The target is antibiotic biosynthesis monooxygenase from Actinomycetes: MSVIMIAEVAGADATFIDAMRAAGVAEALATRPGFVSHISGAADSGYRVVEVWESREAHQDWVDKVVLPNMPPGAPAPTTEYIDLLMAVPEG

The starting antibody Fv, with heavy (HC) and light (LC) chains each numbered sequentially, is: VH: QVQLQQSGAELVKPGASVKISCKASGVTFTRYIDNWVKQRPGKGLEWIGQIIPFLRVINYNGKFKGKATLTADKSSSTAYMQLSSLSSEDSAVYFCARMDTSDIDKLTFYWGQGTSVTVSS VL: DIQMTQTTSSLSASLGDRVTISCRASQDVNNDLNWYQQKPDGTVKLLIYYASKLHSGVPSRFSGSGSGTDYSLTISNLEQEDIATYFCQQILLPPWTFGGGTKLEIK

In silico complex, binder last:
Amino acid sequence: MSVIMIAEVAGADATFIDAMRAAGVAEALATRPGFVSHISGAADSGYRVVEVWESREAHQDWVDKVVLPNMPPGAPAPTTEYIDLLMAVPEG
Amino acid sequence: QVQLQQSGAELVKPGASVKISCKASGVTFTRYIDNWVKQRPGKGLEWIGQIIPFLRVINYNGKFKGKATLTADKSSSTAYMQLSSLSSEDSAVYFCARMDTSDIDKLTFYWGQGTSVTVSS
Amino acid sequence: DIQMTQTTSSLSASLGDRVTISCRASQDVNNDLNWYQQKPDGTVKLLIYYASKLHSGVPSRFSGSGSGTDYSLTISNLEQEDIATYFCQQILLPPWTFGGGTKLEIK
């Protein structure tokens, strides 16, 4: 079942993405099996990420292999929530 | 099974451009990544870049940015790579390779037969 | 960039031998590593993906092992058709770099 993944890095601001881009994380994300889409931005509470994945296991593998090892020093572990995907526009 | 057929060998002059095609046939997947790889004699393999049609993403190895331009035509199931401002260092065999990304646990990767490009003065 | 090193560029072995080809990454690639076979006519195919998983249609005498920075391809019971050059590739982070290759010959 495809999932909507919602995550936040508490207290992180717009500079969070600079470190991830420098490591090639965005390019790697586009190649991960099961990846569908990514949007993210800085909220008052932290850096907020919304992604669609074909399974939560695909996202967990991505986090373990790439995201966590490339987190900026001192950044807290992201909080993560999974919601079943019922509708997407555009489809697919 | 996916089969990748590349365009034929090219003999070109320095400063020219060349465009190599890679046509997929057989059972095709909607979620795939087309990669391009360079092989010079005795030099091994270099990743040039990739095009990901279903995400509308193109990624380049920085070494090939400005040298290679990747495009695709979904209606003909054909990927293209253009090489510009050719020099002797561009003489190589160029491969396309399609990665199926539909299954997290099972990676499938098909290679074209290669296209020889010879740049001669 | 992650550098992939295959220190053995050429290897000779006899039919029936067990052969091991090594690949070292400049940093942990977390088993995101593929092995490819390139036959003398230039054709390339995937043998092993994710360090140890056998690609469909590949004979079971091929196996992959390793973790972290050190990986190996093993060919048991070497056959004539195994004359080829073998490449590793990391698929963790771009650029998706290859090892320099190990050419296998049968004496």

All structures and outcomes here are model predictions, untested by experiment.

Q: In the starting template, HC F54 in CDR-H2 grazes target F35, and HC D103 in CDR-H3 grazes target P33. What do F54H and D103S do together?

A: They are predicted to improve binding, and this design becomes the template. H54 has no stable contact and S103 still grazes P33, so the contacts leave the gain unexplained.

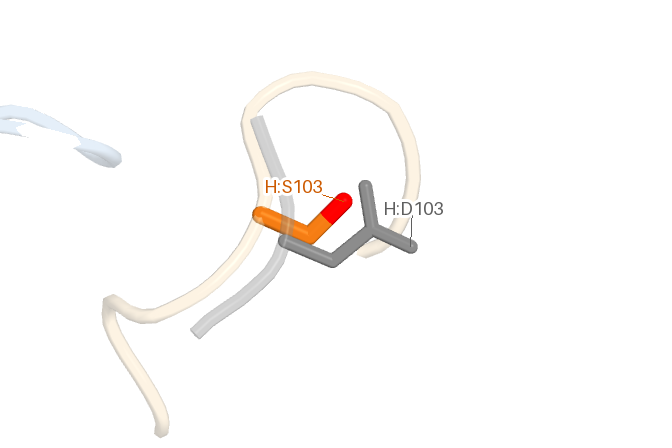
HC D103S, with the old side chain gray and the new orange; target residues, blue in close-ups, are too distant to appear here. Each close-up shows one of several predicted models, with close polar atoms joined by dashes; the text goes by what most predictions agree on, which may be fewer bonds.

Q: HC R31 in CDR-H1 forms a salt bridge with target E54. How does R31Y fare?

A: Predicted binding is weaker, so R31 stays. Tyrosine rests against E54, and HC I104 gains contact with target P33, but neither apparently makes up for the lost charge pair.

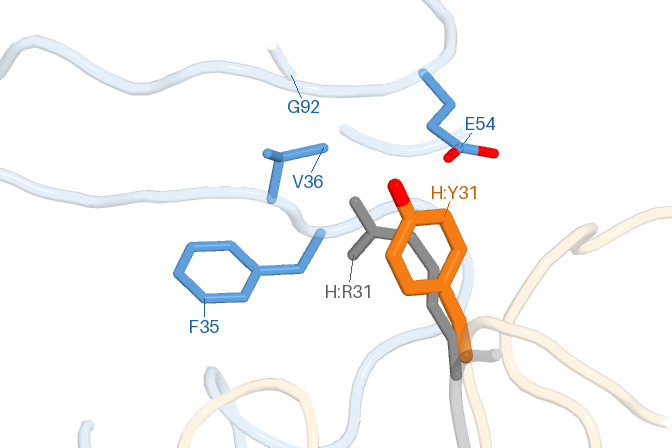
HC R31Y beside target F35, V36 and E54.

Q: HC I104 in CDR-H3 lies against target A58 and D61, and LC L92 in CDR-L3 against target K65 and V66. What follows from I104Q with L92F?

A: The pair is predicted to be harmless but no improvement, and is dropped. Q104 hydrogen-bonds to target S55 and the A58 backbone, while F92 keeps leucine's partners. HC V57 and N59 gain contacts as LC D32 and P94 lose some, so the changes may cancel.

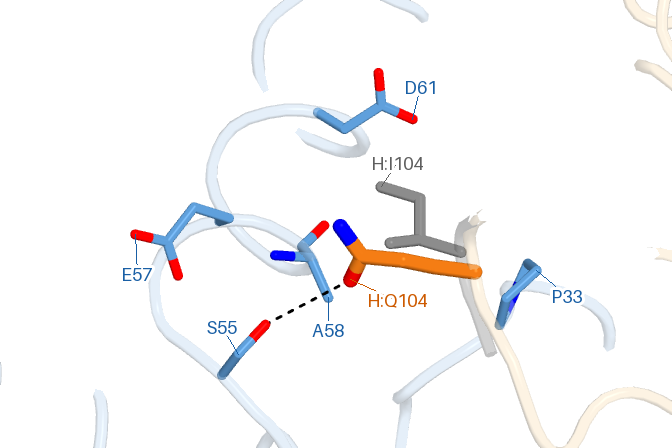
HC I104Q near target S55, A58 and D61.

Q: HC N59 in CDR-H2 touches target E27, and LC W96 in CDR-L3 covers target A28 and T31. What about N59F with W96D?

A: This design is expected to reduce affinity sharply and is discarded. It cannot be placed reliably on the target. Replacing a large aromatic with a charge on a mostly nonpolar patch seems costly, though F59 may share the blame.

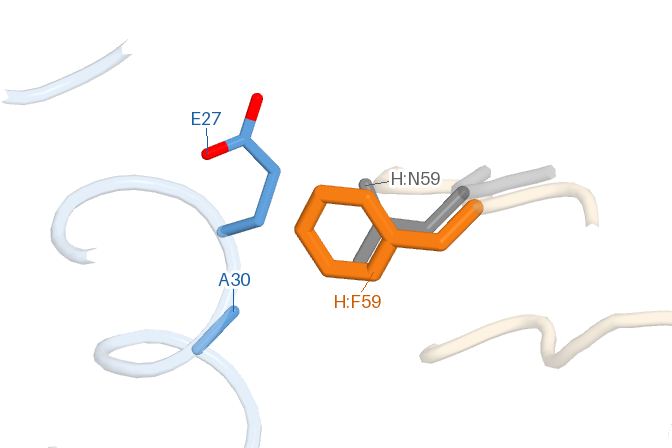
HC N59F with target E27 and A30.

Q: HC T101 in CDR-H3 makes a backbone hydrogen bond to target G34, and LC D32 in CDR-L1 forms salt bridges with target R32 and K65. What do T101S and D32N change?

A: Predicted binding is about the same, and the template stands. S101 meets target P33, while N32 hydrogen-bonds to R32 and the K65 backbone. LC N30 adds backbone bonds to target D64 and K65, although some nearby packing is lost. Hydrogen bonds may be substituting for the salt bridges.

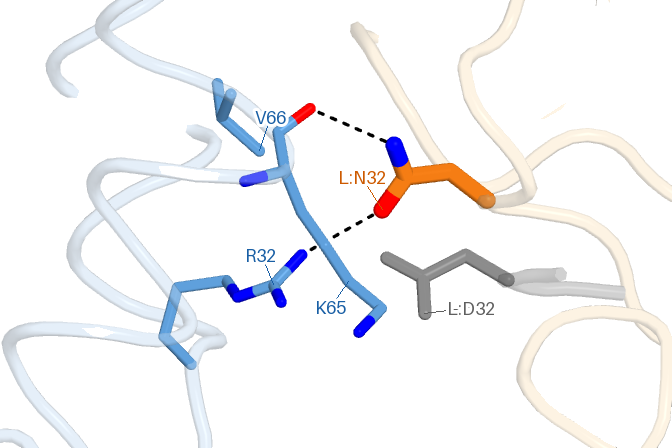
LC D32N facing target R32, K65 and V66.

Q: LC L92 sits against target K65 and V66. What happens with L92I alone?

A: The mutation is predicted to be helpful and joins the template. Isoleucine touches the same residues, so the contacts offer no clear explanation. Its branching nearer the backbone may fit this spot better.

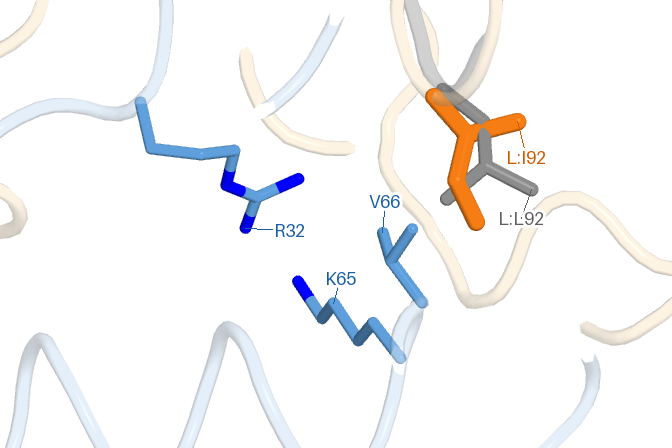
LC L92I beside target R32, K65 and V66.

Q: HC Q50 in CDR-H2 brushes target T31, and LC P94 in CDR-L3 nestles against target G24, E27 and A28. How do Q50H and P94R fare?

A: Predicted binding is far weaker, and neither is kept. No dependable binding position emerges. A long, charged arginine may fit poorly where compact proline sat, but the two effects cannot be separated.

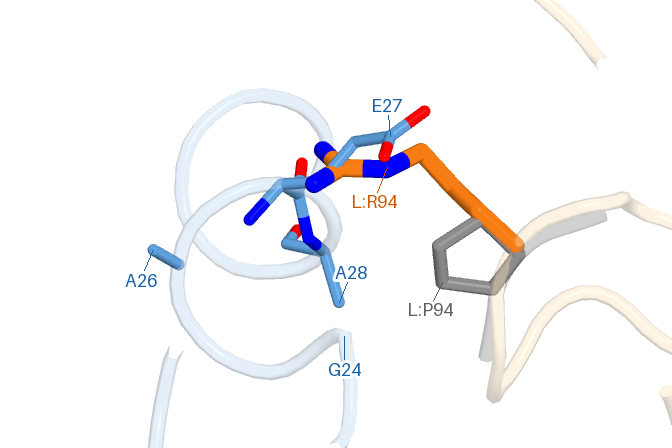
LC P94R laid onto the earlier design's pose, with target G24, E27 and A28.

Q: HC Q50 lightly touches target T31, while LC D32 pairs with target R32 and K65, close to the like-charged D61. What do Q50S and D32Y bring?

A: They are predicted to impair binding severely and are set aside. The antibody shifts, neither new residue holds a stable contact, and LC W96 leaves target A28. Tyrosine may be too bulky for the polar site, though shortening Q50 could also matter.

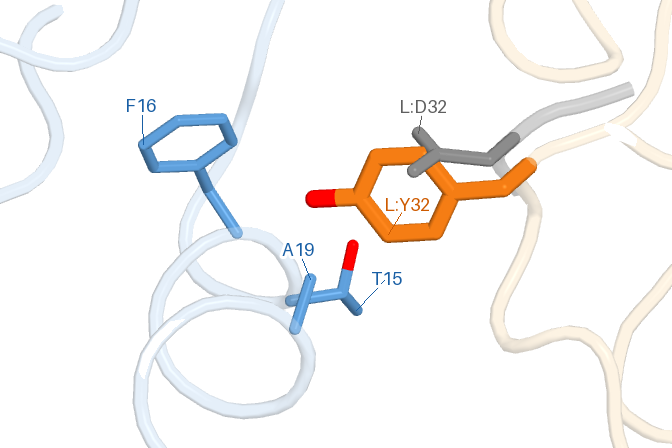
LC D32Y, with the old binder laid onto the new pose, near target T15, F16 and A19.

Q: HC I33 in CDR-H1 contacts target T31, and HC N59 contacts target E27. What is the effect of I33L with N59I?

A: Affinity is expected to fall, leaving the template unchanged. Both residues keep their partners, so the cause is unclear. Leucine may fit differently, or position 59 may prefer a polar group beside the glutamate.

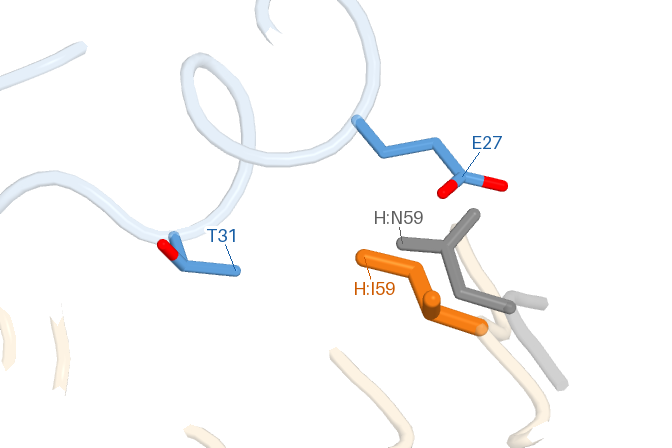
HC N59I with target E27 and T31.

Q: LC D32 pairs with target R32 and K65, and LC L93 in CDR-L3 touches target G24. What about D32R with L93T?

A: The combination is predicted to be very harmful and is dropped. Its placement on the target is uncertain. Arginine would face two positive side chains, making repulsion a likely cause, although L93T is not tested separately.

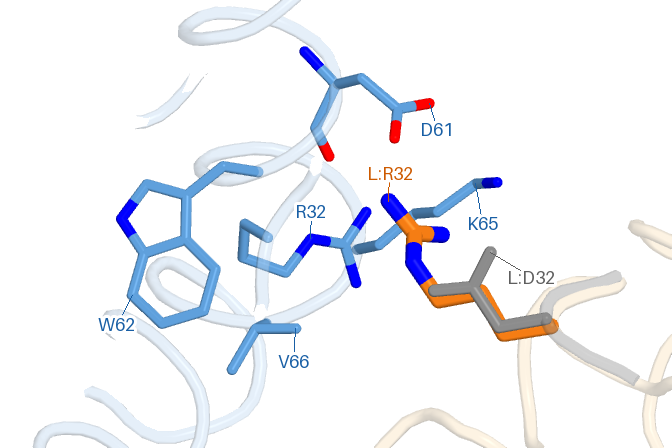
LC D32R laid onto the earlier design's pose, near target R32, D61 and K65.

Q: HC S102 in CDR-H3 skims target E54, and LC P94 meets target G24, E27 and A28. How does S102G with P94F compare?

A: It is predicted to impair binding, so the template stays. G102 still skims E54, while F94 contacts E27, A28 and T31 but not G24. Despite new HC contacts elsewhere, HC N59 loses E27 and LC W96 loses A28, suggesting that the ring crowds its neighbors. Glycine might also loosen CDR-H3.

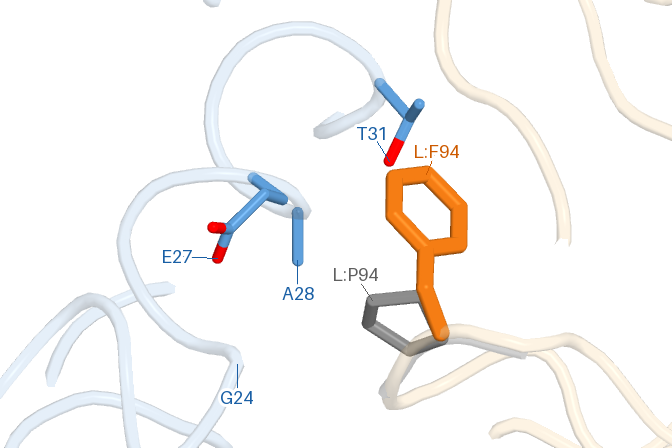
LC P94F against target G24, E27, A28 and T31.

Q: HC I104 rests on target P33 and A58. What does I104R do?

A: It is predicted to be neutral and is not adopted. Arginine keeps A58 but loses P33, while HC R31 picks up target V36. No salt bridge forms with the nearby acids. As with glutamine, this position appears tolerant of a polar side chain.

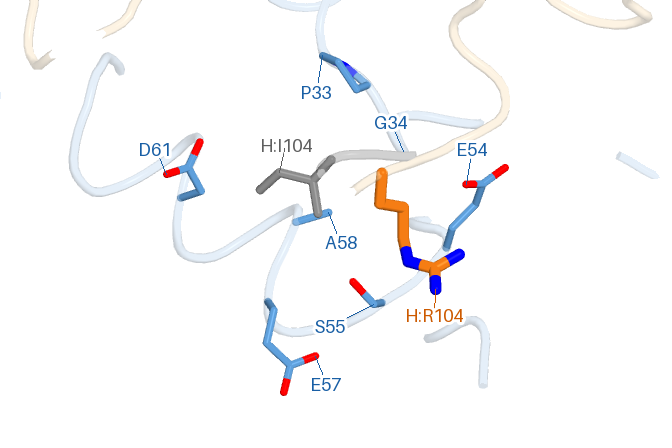
HC I104R near target P33, E57, A58 and D61.

Q: HC L55 in CDR-H2 lies on target A30 and F35, and LC I92 on target K65 and V66. What comes of L55Y with I92D?

A: Predicted binding is much weaker, and both are discarded. The complex has no reliable arrangement. Aspartate removes a hydrophobic contact with V66, and tyrosine may overfill the space by F35; either could be responsible.

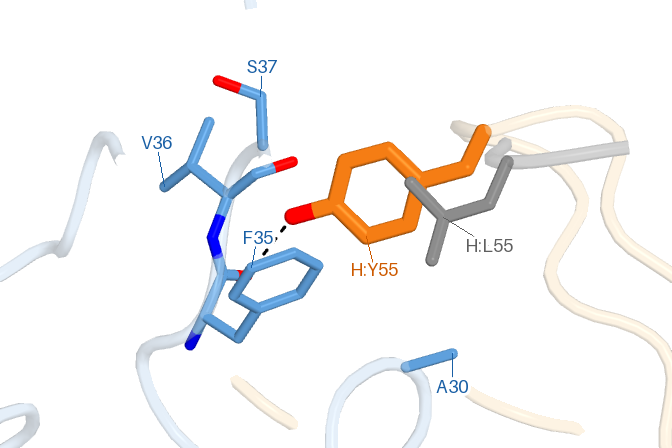
HC L55Y beside target A30 and F35.

Q: LC P94 sits against target G24, E27 and A28. How does P94K fare alone?

A: It is expected to reduce affinity greatly, so proline stays. No trustworthy pose is found, despite the possibility of pairing lysine with E27. Proline's compact shape and restraint of the loop probably matter more than charge.

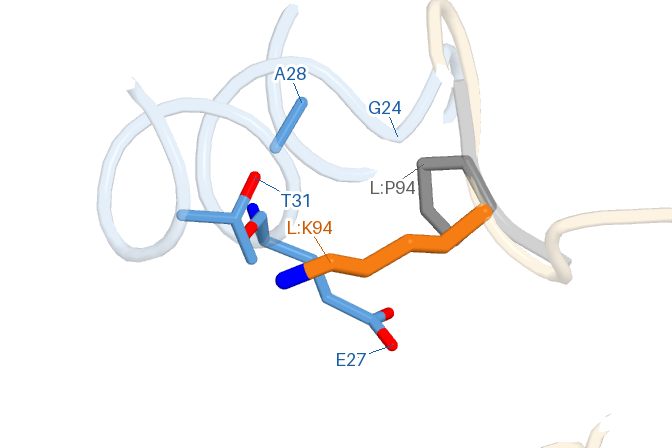
LC P94K laid onto the earlier design's pose, with target G24, E27 and A28.

Q: HC T101 now only brushes target T31, P33 and G34, and LC N30 in CDR-L1 touches target K65. What do T101I and N30K do?

A: Together they are expected to enhance affinity, and both enter the template. I101 settles against P33, plausibly a good hydrophobic match, while K30 touches K65 without forming any salt bridge. Neither can be credited alone.

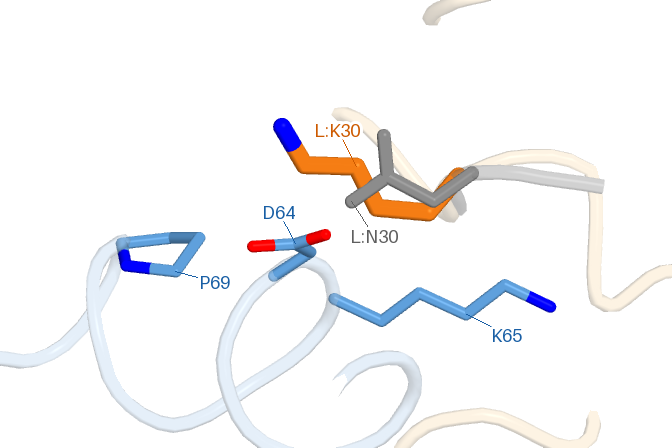
LC N30K near target D64, K65 and P69.

Q: In this template, LC P94 contacts target E27 and A28. What does P94Y do?

A: Predicted binding drops steeply, and the mutation is rejected. The design cannot be positioned with confidence. Like the other replacements here, tyrosine is larger than proline and frees the backbone, which may disturb the fit against the target helix.

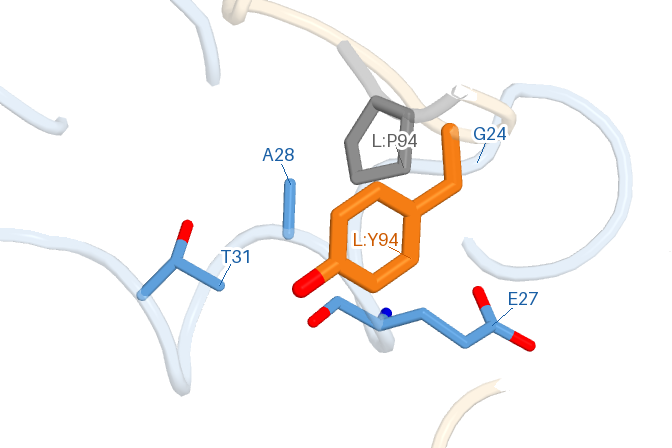
LC P94Y with target G24, E27, A28 and T31.

Q: HC F109 in CDR-H3 and LC H55 in CDR-L2 make no lasting target contact. What follows from F109T with H55F?

A: They are predicted to be harmless, with no gain, and are not carried forward. Neither new residue engages the target, which probably explains the lack of change.

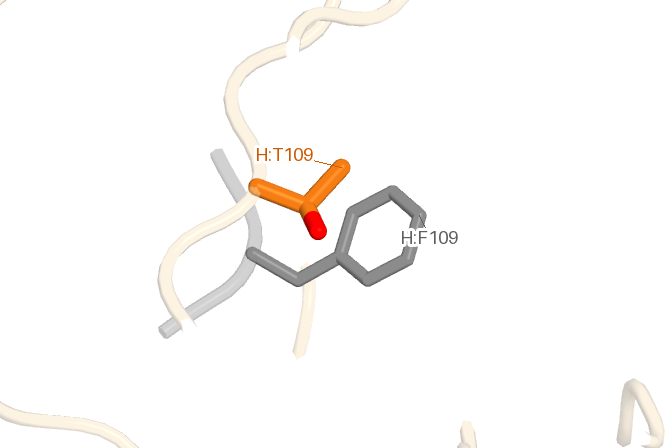
HC F109T, with no target residue close enough to be drawn.

The best design carries HC F54H, T101I and D103S with LC N30K and L92I, and its predicted binding is far stronger than at the start: VH: QVQLQQSGAELVKPGASVKISCKASGVTFTRYIDNWVKQRPGKGLEWIGQIIPHLRVINYNGKFKGKATLTADKSSSTAYMQLSSLSSEDSAVYFCARMDISSIDKLTFYWGQGTSVTVSS VL: DIQMTQTTSSLSASLGDRVTISCRASQDVKNDLNWYQQKPDGTVKLLIYYASKLHSGVPSRFSGSGSGTDYSLTISNLEQEDIATYFCQQIILPPWTFGGGTKLEIK

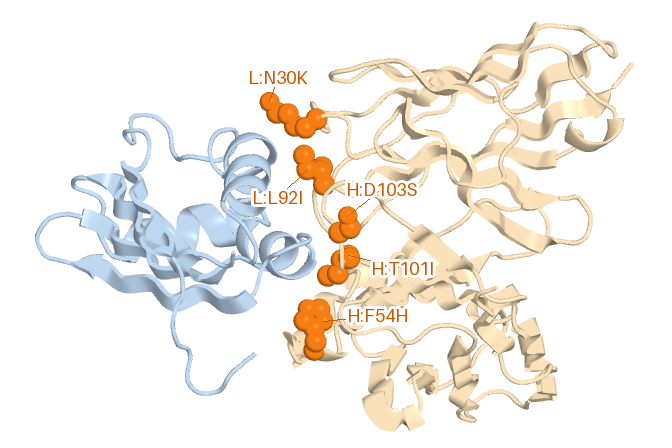
The final complex, with the target pale blue, the binder pale orange and the mutated side chains as orange spheres.

The predictions favor compact hydrophobic contacts flanked by matched charges. HC I33, I52, L55 and V57 and LC W96 cover target A30, T31 and F35. HC I101 and I104 meet target P33, although position 104 also tolerates glutamine or arginine. LC I92 is the preferred partner for target K65 and V66, with LC K30 alongside, and LC P94 suits the helix at target E27 and A28.

Among polar contacts, the predictions favor a positive HC R31 opposite target E54, a small polar HC N59 by target E27, and aspartate or perhaps asparagine at LC 32, facing target R32 and K65. They argue against replacing LC P94 with long or aromatic side chains. With less certainty, since these mutations came in pairs, they also disfavor bulk or positive charge at LC 32, acids at LC 92 or 96, tyrosine at HC 55 and hydrophobic residues at HC 59.